# A nanobody against a PqqD family protein

The binder covers a patch where helices meet a β-strand on its target, a PqqD family protein from Actinomycetota. The middle of this surface is largely hydrophobic, and charged side chains line its rim.

Target sequence: MDDHTPDALPEPSPDVVWRRLNDEVVLVHLPTNRIFSLNVTGARLWELLSEEGSRAAIETRIGSEFGVAAGEVTAAVDALVSELLRERLVRARSSP

Starting nanobody (VHH) sequence: EVQLVESGGGLVQPGGSLRLSCAASGFTLTSYVMSWVRQAPGKGLEWVSYIIGIFGFINYADSVKGRFTISRDNSKNTLYLQMNSLRAEDTASYYCARSRYIDDPDIVWGQGTLVTVSS

Here is the predicted structure of the unmutated complex.
């Protein structure tokens, strides 16, 4: 946990459209027409990324809502967010 | 002890279907990135599909999209690959793999299961 871990998580890209289906989420990256999915836990993370930039706040919410230990949440968030960035589904937030 | 045991490979005609299974023990599937990776005869490894952690993020290689479906049954701690509309070029050994994240050098591999697509 060094200073290479950003304090803020990225936000959903405006190039992505999404629809909730039975508490899961389907994402479509419009420029490439690629389709992705997230289960109920991932759908909640996606929602939080739209609302809140703070990594700490998001991880606390996921851990408490789904009963997941803090270290496990951090690792899971890191793995997912890295791949969301690679697929251009999220982007860095605008900051002052 | 961490183990991955694949099954379900075999000989199938073009256009056919197979379902591969990967029984995991010694860890919980949802704590990791789980992948299917294949190796055609004389070729390098090709990532086929993965599902990420508790969030269930799924992605496929373009070569299999629309034909293959990754899934898991968490109550059985088992990963699946449903393969439909099989082609000769899908002939390969298919491996189940566990990693902490994409591009993790610490990968736990299964033994592989051979899929042969031939008339």
């Amino acid at each position: 946990m060094d200073d290479h871990t950003p304090d803020a998580l990225p936000e959903p890209s405006p190039d992505v459209v999404w629809r909730r289906l039975n508490d899961e989420v389907v994402l479509v990256h419009l420029p490439t027409n690629r389709i992705f999915s997230l289960n109920v836990t991932g759908a909640r993370l996606w929602e939080l990324l739209s609302e809140e930039g703070s990594r700490a706040a998001i991880e606390t919410r996921i851990g408490s809502e789904f009963g997941v230990a803090a270290g496990e949440v951090t690792a899971a968030v890191d793995a997912l967010v890295s791949e969301l960035l690679r697929e251009r589904l999220v982007r860095a937030r605008s900051s002052p | 002890e961490v183990q991955l045991v694949e099954s379900g490979g075999g000989l199938v005609q073009p256009g056919g279907s197979l379902r591969l299974s990967c029984a995991a023990s010694g860890f919980t599937l949802t704590s990791y990135v789980m992948s299917w990776v294949r190796q055609a005869p004389g070729k390098g490894l090709e990532w086929v599909s993965y599902i990420i952690g508790i969030f269930g993020f799924i992605n496929y290689a373009d070569s299999v999209k629309g034909r293959f479906t990754i899934s898991r049954d968490n109550s059985k701690n088992t990963l699946y690959l449903q393969m439909n509309s099989l082609r000769a070029e899908d002939t390969a050994s298919y491996y189940c793999a566990r990693s902490r994240y994409i591009d993790d050098p610490d990968i736990v591999w299964g033994q592989g299961t051979l899929v042969t697509v031939s008339s």

Every structure and outcome here reflects how a predictive model sees the interface, and none is a laboratory measurement. Numbering is sequential along each chain and follows no antibody scheme.

At the start, the binder's CDR2 loop runs alongside the target strand, making backbone hydrogen bonds to target Ser37 and Asn39, while CDR3 reaches the helix bearing target Glu83 and Arg86. Each variant is built from and compared with the baseline, the best design so far.

## CDR2 and the hydrophobic patch

F55L+G56Y is expected to be a much weaker binder than the starting design. Binder Phe55 normally nestles among target Thr41, Gly42, Leu45, Ile62, Ala76, Val77 and Leu80, while binder Gly56 only grazes target residues 37 to 39. The variant cannot be placed reliably on the target. An underfilled pocket or crowding beside the strand could each be responsible.

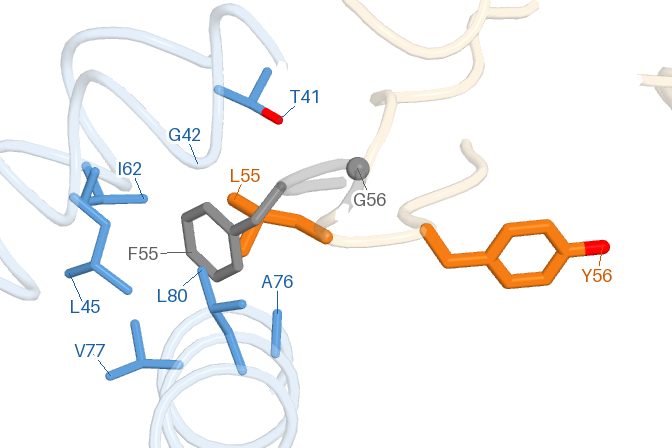
F55L+G56Y is shown with target Thr41, Leu45, Ile62 and Leu80, with old side chains gray, new ones orange and target residues blue. In every panel, a dashed line is a polar contact in that particular model; some don't hold up in repeat predictions, and the text doesn't count them.

F55L alone is also a large predicted loss. No dependable binding mode remains, even with binder Gly56 intact. Leucine is hydrophobic and could make the same backbone hydrogen bond to target Asn39, so the pocket probably needs the reach and broad, flat face of the phenyl ring.

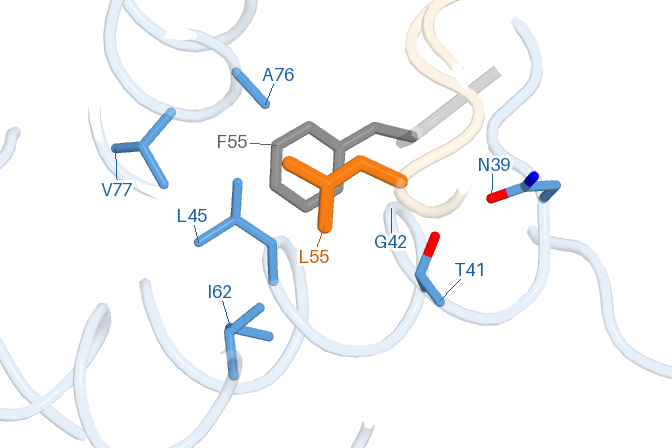
F55L is shown with target Asn39, Gly42, Leu45, Ile62 and Val77.

S31G+F57Y is predicted to bind far worse. In the baseline, binder Ser31 merely brushes target Glu72, whereas binder Phe57 lies against target Phe36, Leu38, Leu80, Glu83, Leu84 and Leu89. The variant's placement is uncertain. Pushing a hydroxyl into that mostly oily site is a plausible cost, though added flexibility in CDR1 cannot be excluded.

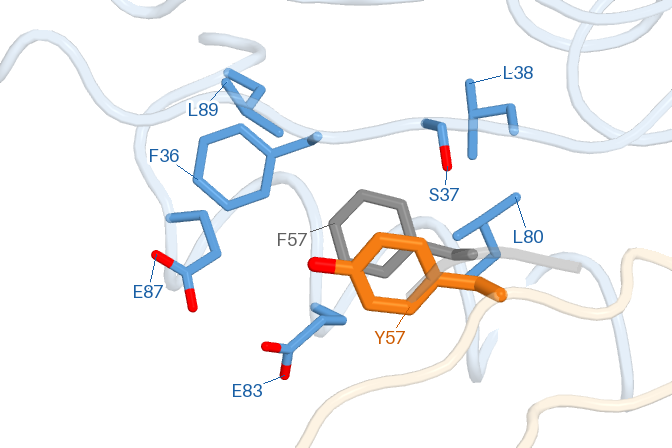
F57Y is shown among target Phe36, Leu38, Leu80, Glu83 and Leu89.

## The charged rim and its hydrophobic neighbours

N59R+Y101H+D103N is predicted to be severely damaging. Binder Asn59 ordinarily hydrogen-bonds to target Arg34 and Glu87, binder Asp103 forms a salt bridge with target Arg86, and binder Tyr101 hardly reaches target Ala79. No convincing complex emerges with these mutations. The new arginine may be repelled by target Arg34, and a neutral asparagine cannot keep the salt bridge, but the effects are not separable.

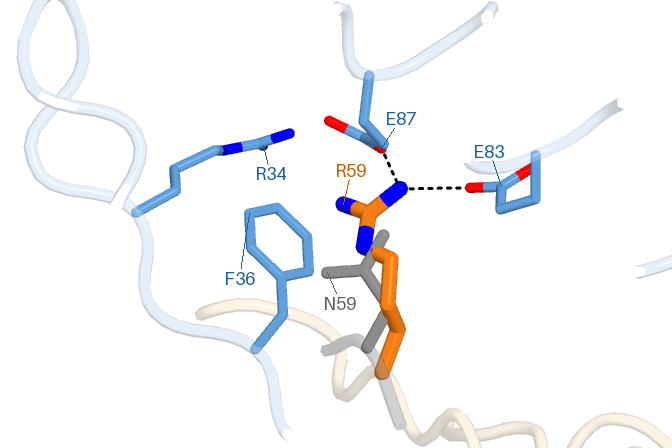
N59R is shown beside target Arg34, Phe36, Glu83 and Glu87.

I52M+D103E is a predicted gain and becomes the baseline. Binder Met52 keeps the isoleucine's contacts with target Leu80 and Glu83 but not Ala79, and binder Glu103 preserves the salt bridge to target Arg86. Elsewhere, binder Lys65 gains a hydrogen bond to the backbone of target Asn33, while binder Tyr50 and Ile54 stop packing against target Glu83 and Thr41, respectively. Both mutations keep the original chemistry in a longer, more flexible side chain, which may ease the fit, although the contacts do not show which one helps.

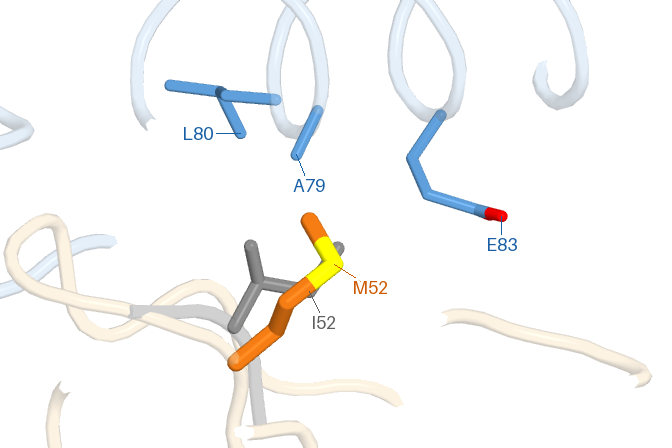
I52M is shown against target Ala79, Leu80 and Glu83.

Against this new baseline, F55L+F57N is far inferior by the score. It removes both binder rings from the hydrophobic patch, one beside target Leu45 and the other beside target Phe36, and leaves no reliable interface. F55L was already damaging in the prediction for the starting design, so any extra cost of a polar asparagine is hidden.

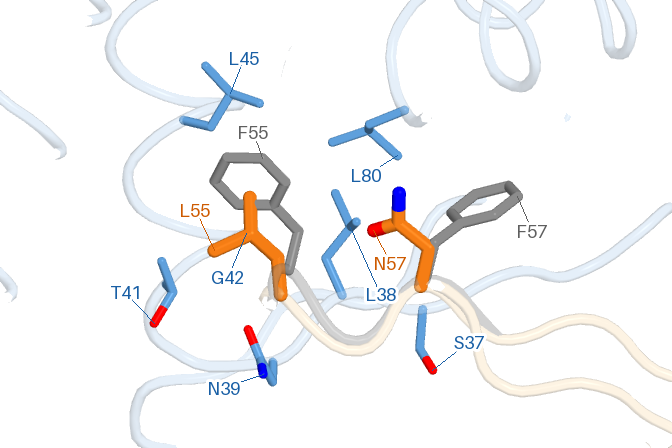
F55L+F57N is overlaid on the baseline pose near target Leu38, Asn39, Leu45 and Leu80.

Y50N+I102H is expected to be a weaker binder. Binder Tyr50 hydrogen-bonds to target Glu83, but the shorter asparagine makes no lasting contact with the target. Binder Ile102 also rests on that glutamate, whereas histidine leans against target Arg86 instead. The complex is still modelled, and the loss plausibly comes from both side chains letting go of target Glu83.

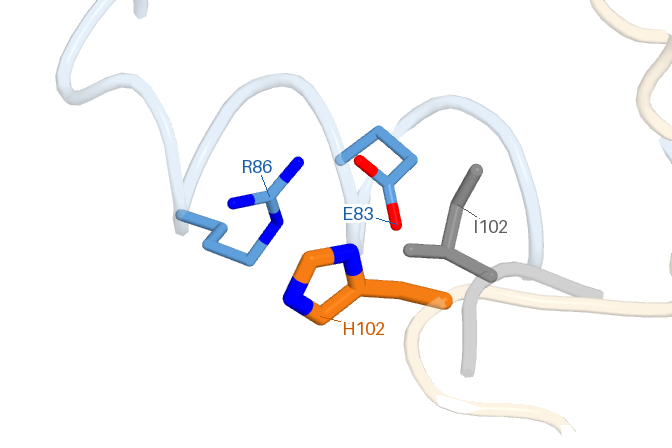
I102H is shown with target Glu83 and Arg86.

A large predicted loss follows from Y50R+M52H+E103Y. These mutations replace the binder's hydrogen-bond partner for target Glu83, the methionine against target Leu80 and the acid paired with target Arg86. Arginine might seem a good match for a nearby glutamate, yet no settled arrangement appears. A polar ring in the methionine's place or the missing salt bridge may outweigh any attraction.

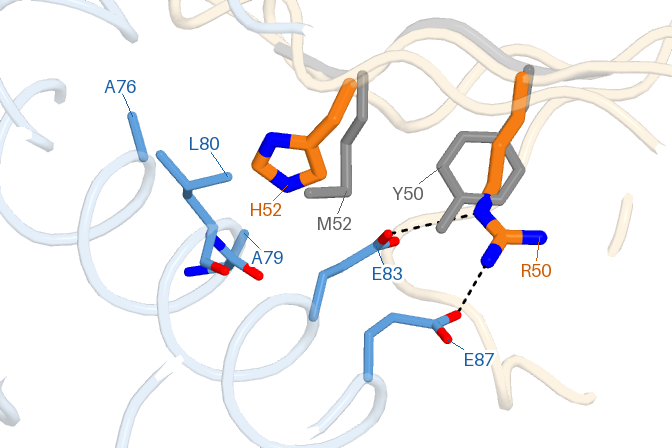
Y50R+M52H is shown with target Ala79, Leu80, Glu83 and Glu87.

## The CDR2 tip and CDR3

F55H+G56V+E103T is predicted to bind much worse, and its contacts cannot be assigned with confidence. Histidine keeps a ring at binder position 55, but a smaller, more polar one that seems ill suited to target Leu45 and Val77. Valine adds a branched side chain where the loop passes target Asn39, and threonine gives up the charge that pairs with target Arg86. Any of these could contribute.

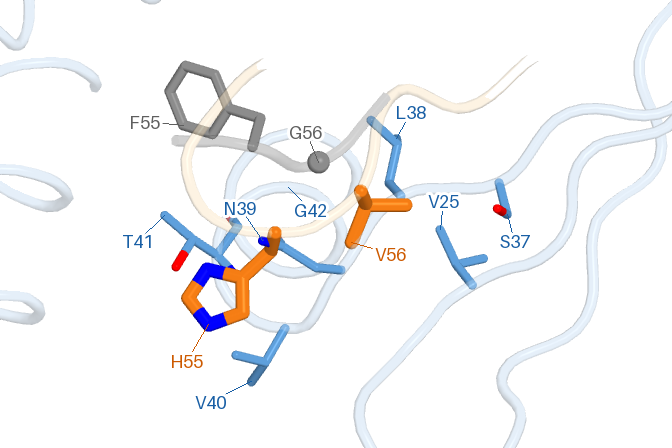
F55H+G56V is overlaid on the baseline pose beside target Ser37, Leu38, Asn39, Thr41 and Gly42.

I54G+I102R is predicted to be strongly damaging. In the baseline, binder Ile54 covers target Val68 and Ala76 and its backbone bonds to target Asn39, while binder Ile102 touches target Glu83. The variant has no well-defined position. Glycine removes hydrophobic surface and may loosen the loop, and arginine brings a positive charge near target Arg86, so either mutation could be at fault.

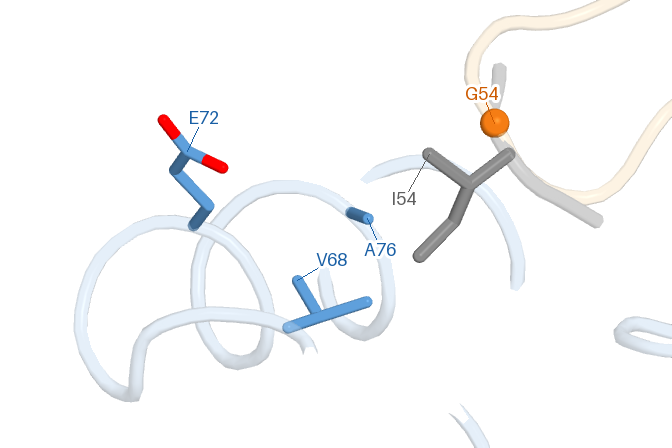
I54G is shown with target Val68, Glu72 and Ala76.

F57L+I102V+P105D is predicted to be advantageous, and all three mutations are carried forward. Binder Leu57 retains the ring's contacts with target Phe36, Leu38, Leu80, Glu83 and Leu84, losing only Leu89. Binder Val102 still meets target Glu83, and binder position 105 has no persistent target contact as either proline or aspartate.

Nearby, binder Tyr50 and Ile54 regain their packing against target Glu83 and Thr41, and binder Tyr101 settles onto target Ala79. Binder Met52 leaves target Leu80, and binder Asn59 loses its hydrogen bonds to target Arg34 and Glu87. The gain may reflect this reseating and cannot be credited to one mutation. Still, leucine is accommodated at binder position 57 as it is not at 55.

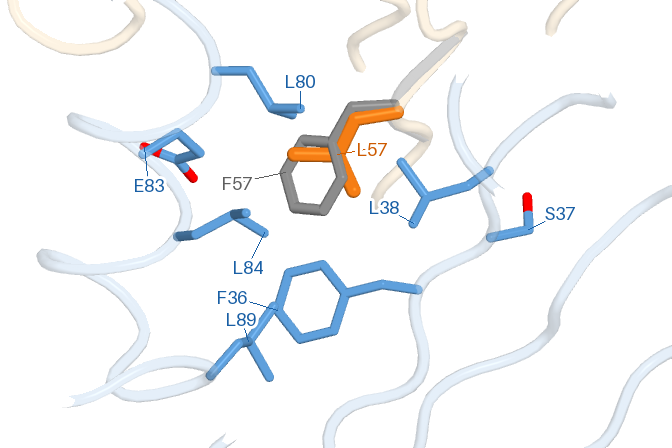
F57L is shown among target Phe36, Leu38, Leu80, Leu84 and Leu89.

## CDR1 and the face of the target helices

T30N+M52Y+R100L falls far below the updated baseline by the score. Beforehand, binder Thr30 only skims target Glu72, and binder Arg100 is similarly marginal at target Ala75 and Ala79. Binder Met52 now sits directly against target Ala79 and Glu83. No trustworthy complex is modelled afterwards. A rigid tyrosine may not fit where methionine can bend, although the other mutations could also matter.

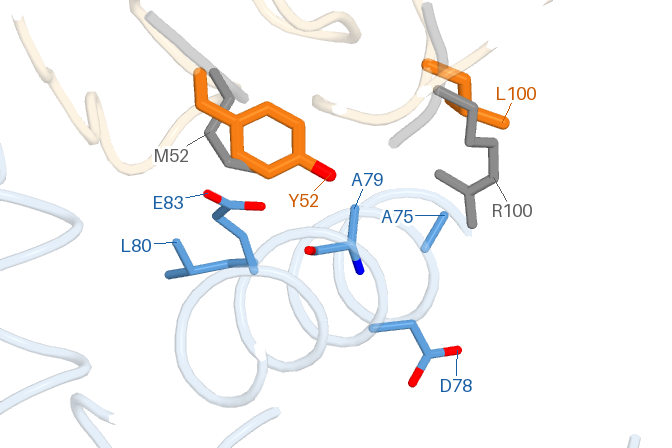
M52Y+R100L is shown with target Ala75, Asp78, Ala79, Leu80 and Glu83.

F55S+R100H+E103P is expected to be a far weaker binder, with no clear placement on the target. A small, polar serine would leave the pocket around binder Phe55 mostly empty. In CDR3, proline removes the salt bridge to target Arg86 and constrains the backbone, while histidine replaces an arginine that scarcely contacts the helix. The pocket change alone could plausibly account for the loss.

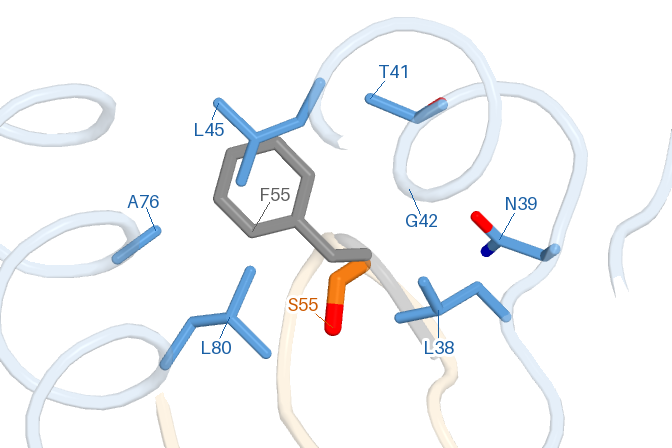
F55S is overlaid on the baseline pose with target Thr41, Gly42, Leu45, Ala76 and Leu80.

V33T is predicted to bind better and joins the baseline. Neither valine nor threonine at this CDR1 position holds a steady contact with the target, so direct contacts do not explain the gain. Threonine has nearly the shape of valine, with a hydroxyl replacing a methyl group, and it may influence how the binder's own loops sit.

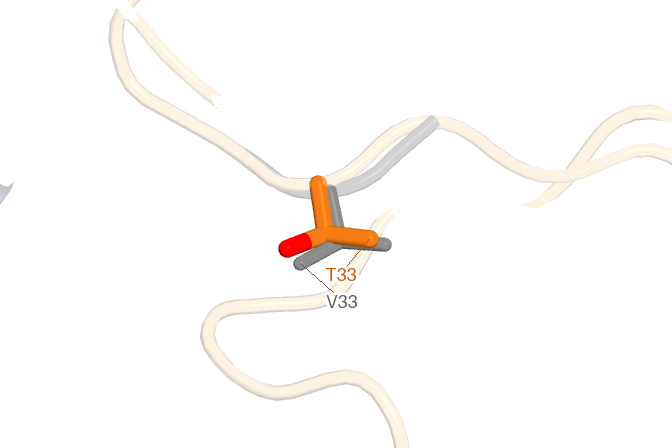
V33T is shown with no target residue close enough to be drawn.

## CDR2 along the target strand

F55S+V102Y brings a large predicted loss. Serine takes the place of the ring lodged among target Leu45, Ile62 and Val77, and tyrosine replaces a compact valine against target Glu83. The resulting interface is too uncertain to describe. An aromatic group added at the rim apparently cannot make up for one taken from the pocket, and it may itself crowd the helix.

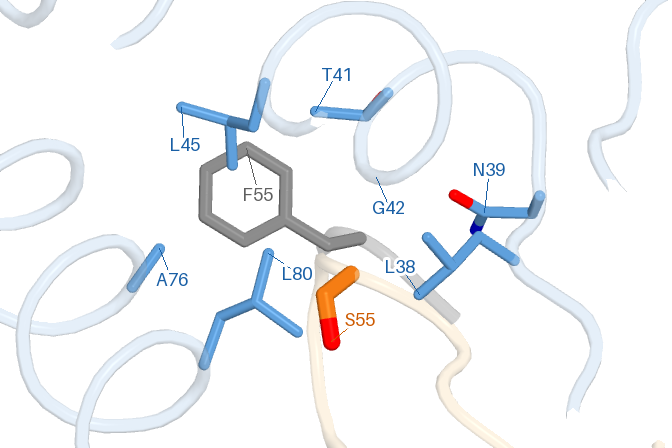
F55S is shown with target Leu38, Asn39, Gly42, Leu45 and Leu80.

L57K is predicted to be highly damaging on its own. Binder Leu57 is surrounded by target Phe36, Leu38, Leu80 and Leu84, and with lysine there the binder finds no convincing position. Burying a charge among these side chains probably costs more than nearby target Glu83 can repay. This fits the earlier losses in variants with tyrosine or asparagine here, both of which carry polar groups.

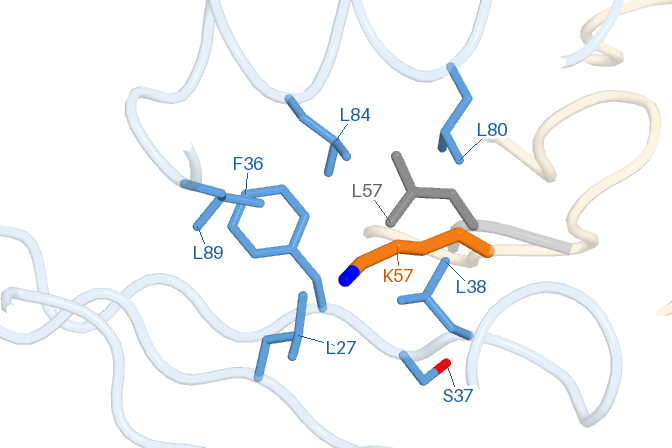
L57K is overlaid on the baseline pose among target Phe36, Leu38, Leu80, Leu84 and Leu89.

By the score, Y50N+G56Y is far inferior. In the baseline, binder Tyr50 both packs against and hydrogen-bonds to target Glu83, and binder Gly56 passes close to target residues 37 to 39. The variant yields no reliable contacts. Y50N appeared earlier in a milder loss, which casts suspicion on the bulk added at binder position 56, though the baseline and partner mutation differ.

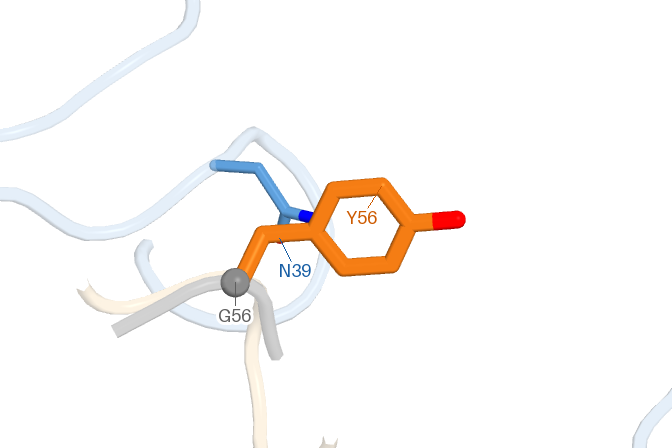
G56Y is overlaid on the baseline pose next to target Asn39.

Much worse binding is predicted for G56E+L57E+E103A, which has no well-supported binding mode. One glutamate replaces the glycine beside the target strand, another replaces the leucine in the hydrophobic patch, and alanine removes the ionic link to target Arg86. Given the result for L57K, a buried charge at binder position 57 is a likely contributor, perhaps compounded by repulsion from target Glu83.

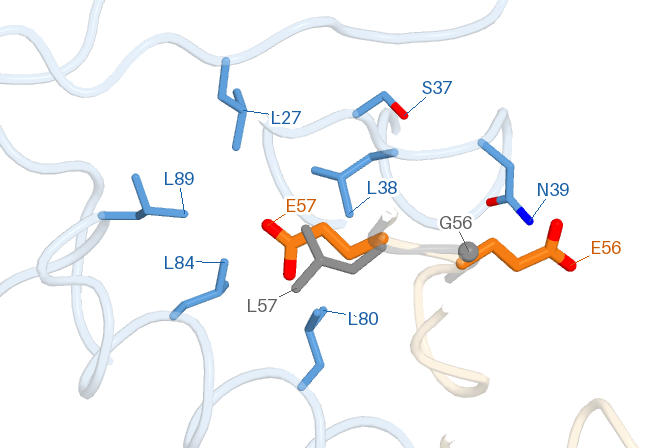
G56E+L57E is overlaid on the baseline pose near target Ser37, Leu38, Asn39, Leu80 and Leu84.

## The whole interface

The best design carries V33T+I52M+F57L+I102V+D103E+P105D. It is predicted to bind far better than the start, and its interface is modelled with confidence.

Final sequence: EVQLVESGGGLVQPGGSLRLSCAASGFTLTSYTMSWVRQAPGKGLEWVSYIMGIFGLINYADSVKGRFTISRDNSKNTLYLQMNSLRAEDTASYYCARSRYVEDDDIVWGQGTLVTVSS

CDR2 keeps its backbone hydrogen bonds, from binder Ile54 and Phe55 to target Asn39 and from binder Ile58 to target Ser37. CDR3 engages more of the helix than at the start. Binder Arg100 forms a salt bridge with target Asp78, and binder Tyr101 hydrogen-bonds to the same aspartate while lying against target Ala79 and Ser82. Neither of these binder residues is itself mutated.

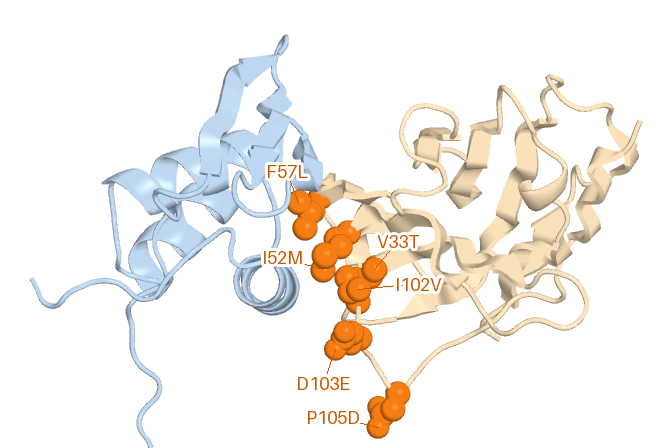
The final complex is shown with the target pale blue, the binder pale orange and side chains that differ from the start as orange spheres.

The predictions favor a binder anchored by hydrophobic CDR2 side chains. The clearest preferences are phenylalanine at binder position 55, where even leucine falls short, and a nonpolar residue such as leucine or phenylalanine at 57. Away from the contact surface, threonine is favored over valine at binder position 33.

The other preferences rest on combined mutations and are less certain. On the binder, they are Ile54 at the pocket's edge, glycine at 56 beside the strand, methionine or isoleucine at 52, and valine or isoleucine at 102. At the rim, the predictions favor binder Tyr50 as a partner for target Glu83 and an acid at binder position 103 for target Arg86. They argue against shrinking binder Phe55 or placing a charge or polar group at 57 and, more tentatively, against adding bulk at 56, putting a ring at 52 or giving up the acid at 103.